# Designing a minibinder against a molybdenum cofactor assembly chaperone

The target is a nitrate reductase molybdenum cofactor assembly chaperone from a Planctomycetota bacterium, possibly just one domain of it.

Target sequence: MPTTMLSPHAALADLLCYPINGLAEPVAQAMASLAIACPPASERLAEFADFVAASAQHDLEELFTRTFDNVADRALEIGWHLHGETYDRGAFLVVMRGRLRDLGIAENGELPDHLSHGLLVLALEDPDKAPSLALETMLPAVVKIKAGLAKFESPYLPVLDAIECLLQTYETSDPSVKPS

The starting minibinder has 94 residues: MLKELLEKAFKIALKKALDILDEPDQNEYLLLHRVFKVIKKTFYDFLIKEYEKIEENNDEKLEELKDLFRQYFIREVWKEIRKFIKEFIRKRKK

Backbone model:
Amino acid sequence: MPTTMLSPHAALADLLCYPINGLAEPVAQAMASLAIACPPASERLAEFADFVAASAQHDLEELFTRTFDNVADRALEIGWHLHGETYDRGAFLVVMRGRLRDLGIAENGELPDHLSHGLLVLALEDPDKAPSLALETMLPAVVKIKAGLAKFESPYLPVLDAIECLLQTYETSDPSVKPS
Amino acid sequence: MLKELLEKAFKIALKKALDILDEPDQNEYLLLHRVFKVIKKTFYDFLIKEYEKIEENNDEKLEELKDLFRQYFIREVWKEIRKFIKEFIRKRKK
């Protein structure tokens, strides 16, 4: 059986799933992948990894539901934070569903604009379009989710910090910014 | 007519939620997560399909759909579903 390392994007997306089998393996994979792609993000995840190691399974499951399930300011849907329940969110949901289907990404029972879907799309997106998706679409939503996590004092904040760090690497991919 | 379609979506969502509640070996957090997820997914899948039928920039029809969804789902249905799930979980004792 071939072993495939997850992209940094896919590894972070796994951390946003309900922790049916805990979080120790997903966070280790995310740290390993990000240590190369985005070292500051990997360093942020170390705090989350310590929390996970100190937590019982049922505590992790309770934390997930209390942090994310049916909580407006911490919801994991990008379109909600960008647009609210408006025409623009409807259009965004249609666009995201189309992109997921075109790229062969299963929705797995999540809404098309779930942050995990954004990460998976970003990993496969056209390099010319990826900075706009990361910086103009996903990052503003992540900032709002982080504010909610901080107010709630959620141990998940380092995960969103890591996602933010990864998204910010797309500024150096901007054609107007020359690599050194 | 749109209200009737939303009521059909609710019936489908409730049936799916009941099927989840029948599955063995689930704690209260997993059940709550799965039920919230399937209900939300069912209503939004319906909304996306109805949105695709509406001409672009037909905000009046979209606002009607959104208002009925919010009113129907958030105020009354969601409260009763949450109450039911909590009592169901309590009776099973973990």

The target's site runs from an acidic helix bearing Glu61 and Glu62 to a helix bearing Tyr87, Leu93, Val94 and Arg97, with an acidic loop at Glu107 and Glu110 alongside. The binder lays its second helix across this surface. All structures and binding effects here are model predictions, and experiments might show otherwise.

Each variant is built on and compared with the template, the best design so far. Changed residues always belong to the binder.

## The target's Tyr87 helix and Glu61 edge

Changing Tyr44 to Ile and Leu62 to Glu spares predicted affinity, and the template stays. Ile44 gives up hydrogen bonds to the target's Glu85 and Arg89 but still packs against Leu93 and Leu111. The binder's Glu62 keeps contact with target Tyr87 and adds a hydrogen bond, which may offset the loss.

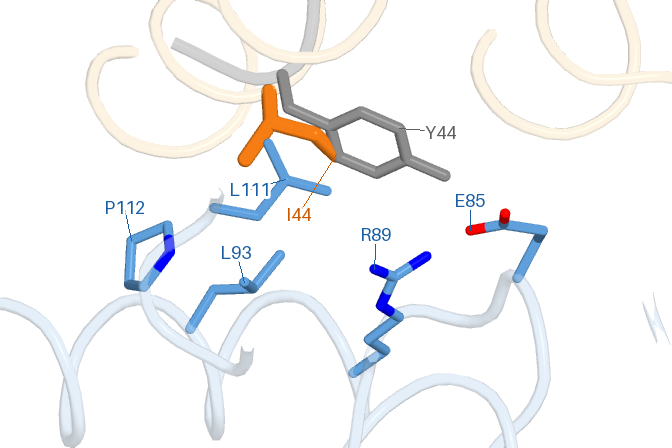
Tyr44 to Ile beside Glu85, Arg89, Leu93 and Leu111, with the old side chain gray, the new one orange and target residues blue. Each close-up shows one of several predicted models, with close polar atoms joined by dashes; the discussion ignores those that don't recur across predictions.

Relative to the template, Glu52 to Asn with Glu56 to Asp greatly weakens the modelled association. Glu52 rested on the target's Val94, while Glu56 had no stable contact. The variant cannot be placed reliably, and the old contacts do little to explain why.

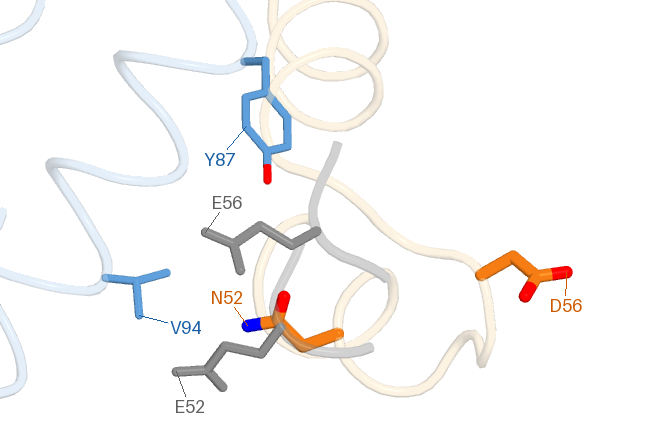
Glu52 to Asn and Glu56 to Asp near target Tyr87 and Val94, with the variant laid onto the earlier pose.

It would seem that Asn27 to Tyr with Arg70 to Leu leaves predicted affinity far lower. No dependable binding position emerges. Asn27 hydrogen-bonded to the target's Glu61 and Arg70 had no lasting partner, so a bulky ring replacing the small amide is the likelier cause.

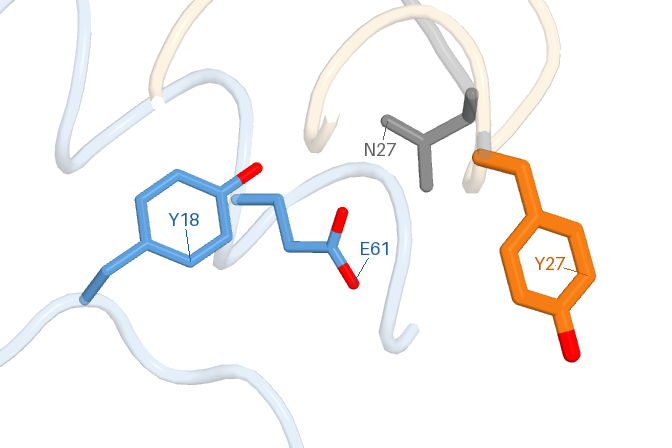
Asn27 to Tyr near target Tyr18 and Glu61.

Changing Tyr29 to Pro and Tyr44 to Ser compromises predicted affinity. Pro29 still lies against the target's Glu61 and Glu62 but cannot hydrogen-bond to Glu62. Ser44 loses the tyrosine's hydrogen bonds and, unlike isoleucine, only grazes the target's leucines. Either loss could matter.

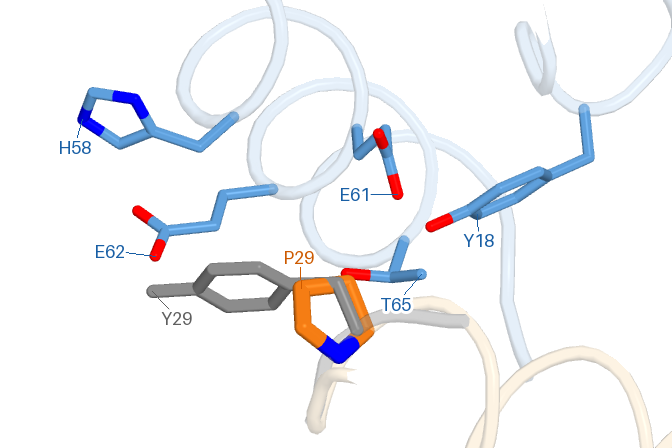
Tyr29 to Pro near target Glu61, Glu62 and Thr65.

Glu52 to Ile with Leu62 to Phe does not appreciably alter the modelled association, and neither is kept. Ile52 still meets the target's Val94, and Phe62 still meets Tyr87. These nonpolar side chains apparently just reproduce the existing packing.

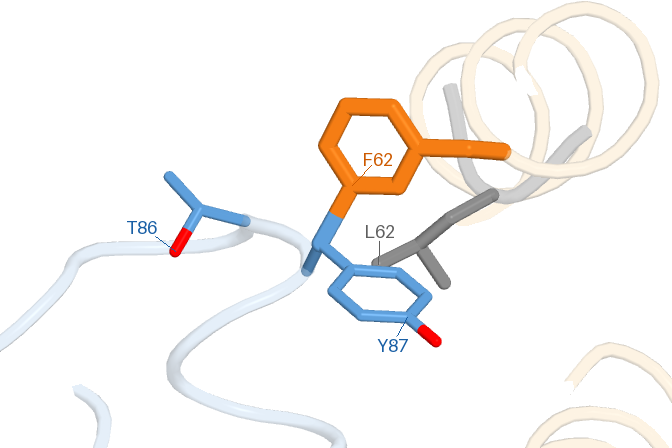
Leu62 to Phe beside target Thr86 and Tyr87.

## The binder's outer helices and the rim of the site

Asp59 to Glu with Arg70 to Glu appears to leave predicted affinity where it was. Neither original residue held a steady contact, and Glu70 only brushes the target's Glu85. Position 70 evidently accepts even a charge reversal, but the template stays.

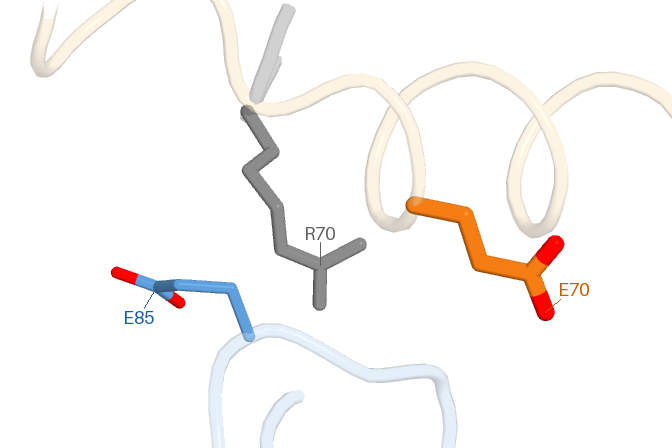
Arg70 to Glu near target Glu85, with the old binder laid onto the new pose.

Changing Asn27 to Gln and Asn57 to Leu severely compromises predicted affinity, leaving no trustworthy pose. Asn57 had no steady contact. Glutamine keeps Asn27's amide but adds a carbon, so the hydrogen bond to target Glu61 may depend on exact reach, though the loop change at 57 could also contribute.

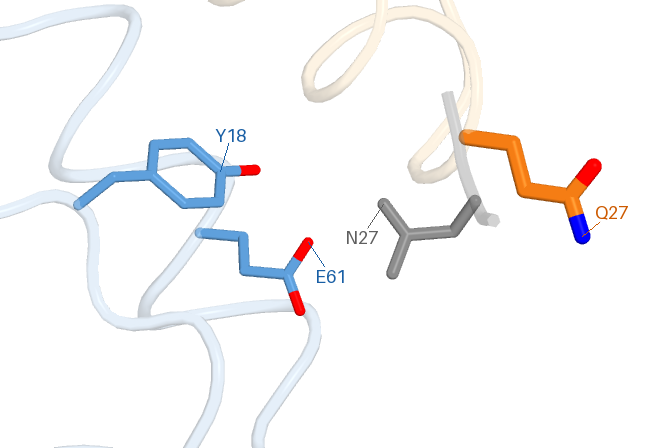
Asn27 to Gln near target Tyr18 and Glu61.

Relative to the template, Leu14 to Lys with Phe69 to Trp strengthens the modelled association, and this variant becomes the template. Neither position steadily touches the target before or after, so contacts do not explain the gain. An effect on how the binder's helices sit together is possible.

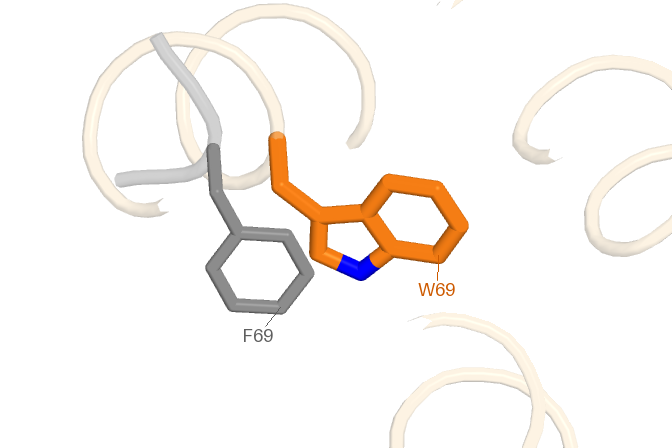
Phe69 to Trp, with the old binder laid onto the new pose and no target residue close enough to draw.

It would seem that Leu30 to Glu with Arg75 to Tyr lowers predicted affinity. Position 30 keeps its backbone hydrogen bond to the target's Tyr18 and its packing on Tyr18 and Ile20, while position 75 stays out of contact. A carboxylate probably suits that greasy patch less well than leucine does.

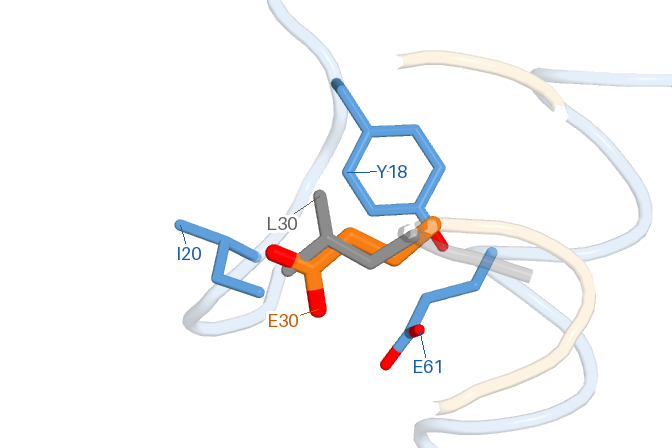
Leu30 to Glu beside target Tyr18, Ile20 and Glu61.

## The center of the binding helix and its flanks

Changing Lys41 to Met and Asp45 to Phe sharply cuts predicted affinity. Lys41 formed a salt bridge with the target's Glu107 and a hydrogen bond to the Glu110 backbone, whereas methionine only packs against that loop. Asp45 paired with target Arg97, which phenylalanine hardly reaches. Each old residue also sat near a like charge, but relieving that apparently cannot repay the lost pairings.

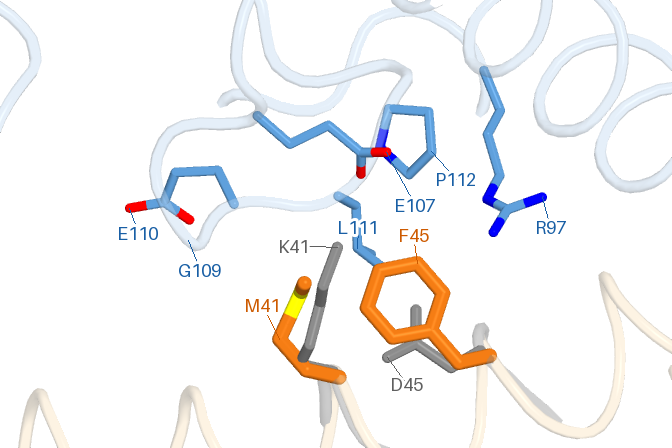
Lys41 to Met and Asp45 to Phe near target Arg97, Glu107 and Glu110.

Tyr29 to Val with Tyr44 to Trp weakens the modelled association. Val29 packs along the target's acidic helix without the hydrogen bond to Glu62. Trp44 covers the same target residues as tyrosine but loses the bonds to Glu85 and Arg89. Packing alone may not replace both hydroxyls.

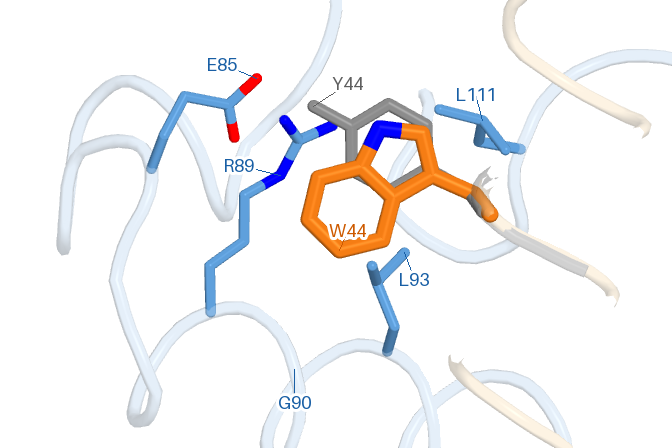
Tyr44 to Trp among target Glu85, Arg89, Leu93 and Leu111.

Tyr72 to Asn with Arg92 to Lys seems to leave predicted affinity about the same, and both are dropped. These third-helix positions have no stable target contact in either form, which fits the result.

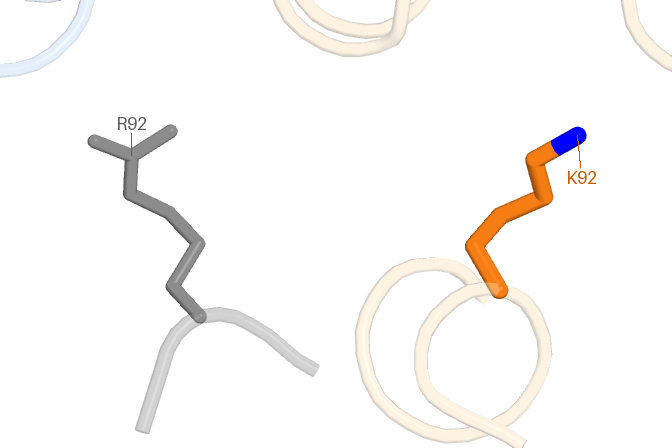
Arg92 to Lys, with the old binder laid onto the new pose and no target residue near enough to show.

Changing Tyr29 to His and Asp45 to Trp heavily compromises predicted affinity. His29 keeps the packing on target His58, Glu61 and Glu62 but not the hydrogen bond. Trp45 merely skims target Arg97. Both variants that remove this salt bridge fall steeply, which implicates Asp45 without isolating it.

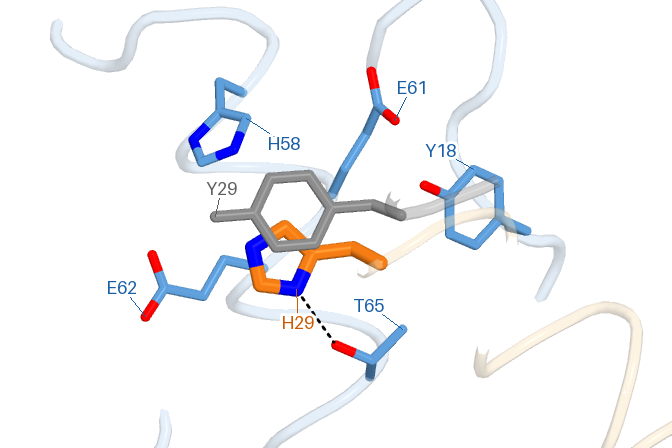
Tyr29 to His near target His58, Glu61 and Glu62.

## The ends of the binding helix and neighboring contacts

Relative to the template, Leu30 to Met with Tyr51 to Trp strengthens the modelled association, and both are carried forward. Met30 preserves leucine's contacts with target Tyr18 and Ile20. Trp51 loses hydrogen bonds to the target backbone but still lies over Tyr87, Gly90, Ala91 and Val94. The small glycine and alanine plausibly leave room for a broader ring, though the gain could come from either change.

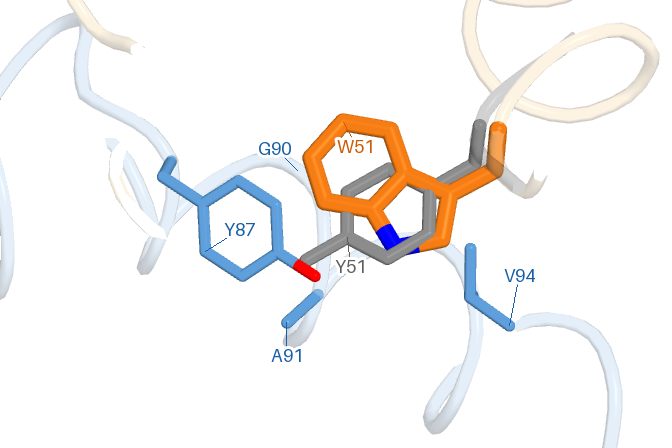
Tyr51 to Trp over target Tyr87, Gly90, Ala91 and Val94.

It would seem that Lys49 to Asn with Leu62 to Asp leaves predicted affinity much lower. Position 49 goes from no stable contact to a glancing one with target Arg97. Leu62 packed on the target's Thr86 and Tyr87, whereas aspartate scarcely touches Tyr87, and the binder's Ile54, Glu56 and Asp59 also lose packing there. Glutamate was tolerated at 62 in an earlier template, so short reach may matter more than charge.

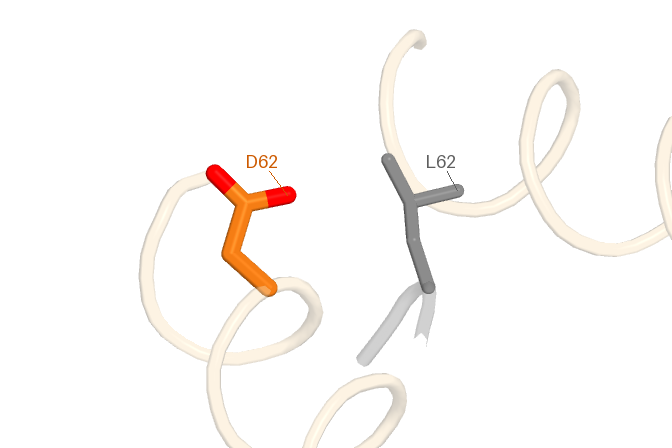
Leu62 to Asp, with the old binder laid onto the new pose and no target residue within drawing range.

Changing Tyr29 to Ser and Lys37 to Gln greatly reduces predicted affinity. Ser29 has a hydroxyl but makes no hydrogen bond to target Glu62, presumably because it is too short. Gln37 trades a salt bridge with target Glu110 for a neutral hydrogen bond, likely a poorer match for that acidic loop.

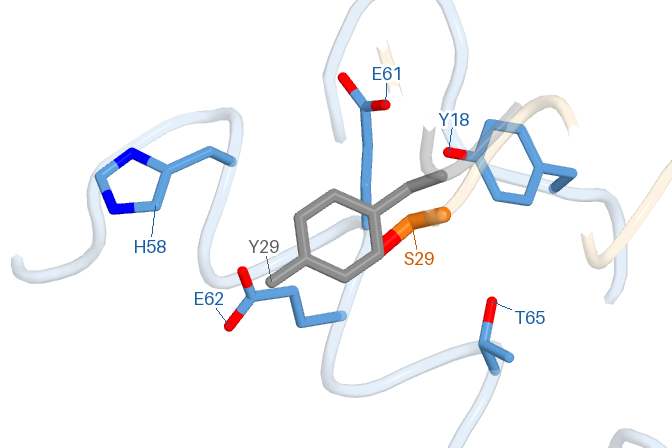
Tyr29 to Ser near target Glu61, Glu62 and Thr65.

Glu55 to Leu with Glu56 to Ile weakens the modelled association by a wide margin. Position 55 moves from grazing the target's Tyr87 to packing on Val94, while position 56 loses its Tyr87 contact. The binder's Ile54 and Asp59 lose packing too, suggesting that two greasy side chains rearrange this loop.

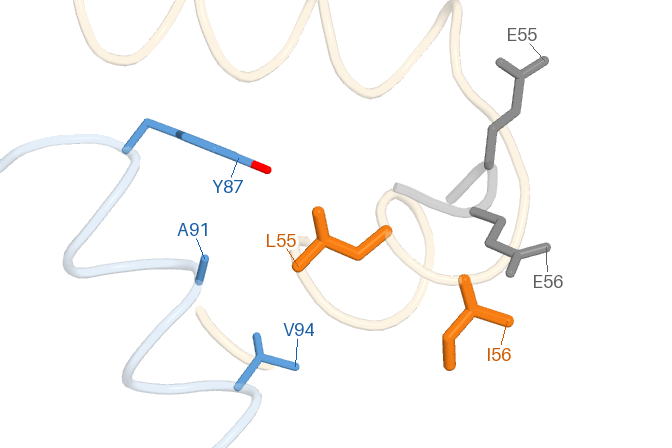
Glu55 to Leu and Glu56 to Ile near target Tyr87, Ala91 and Val94, with the old binder laid onto the new pose.

## What this target wants from a binder

The best design carries Leu14 to Lys, Phe69 to Trp, Leu30 to Met and Tyr51 to Trp. It is predicted to bind far better than the start, with a confidently modelled interface.

Final sequence: MLKELLEKAFKIAKKKALDILDEPDQNEYMLLHRVFKVIKKTFYDFLIKEWEKIEENNDEKLEELKDLWRQYFIREVWKEIRKFIKEFIRKRKK

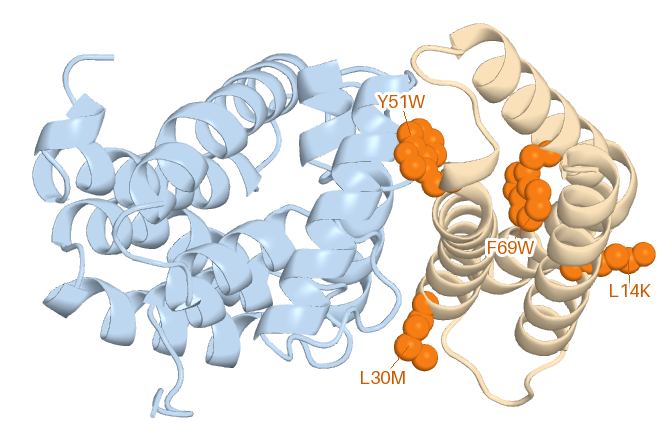
The final complex, with the target pale blue, the binder pale orange and side chains that differ from the start as orange spheres.

Every variant pairs two changes, so preferences at single positions are inferences. The predictions favor matched charges in the middle of the binding helix: binder Lys37, Lys40 and Lys41 facing target Glu110, Glu77 and Glu107, and binder Asp45 facing Arg97. At the acidic edge they favor Asn27 and Tyr29, which hydrogen-bond to target Glu61 and Glu62, with nonpolar Met30 on the target's Tyr18 and Ile20.

Farther along, they favor Tyr44, or perhaps isoleucine, against the target's Leu93 and Leu111, and a broad ring at 51 over its Gly90 and Ala91. Position 62 seems to need enough length to reach target Tyr87.

The computed results argue against lengthening Asn27, replacing Tyr29, neutralizing the central salt bridges, putting an acid at 30, using very short side chains at 44 or 62, and making the loop at 55 and 56 greasy.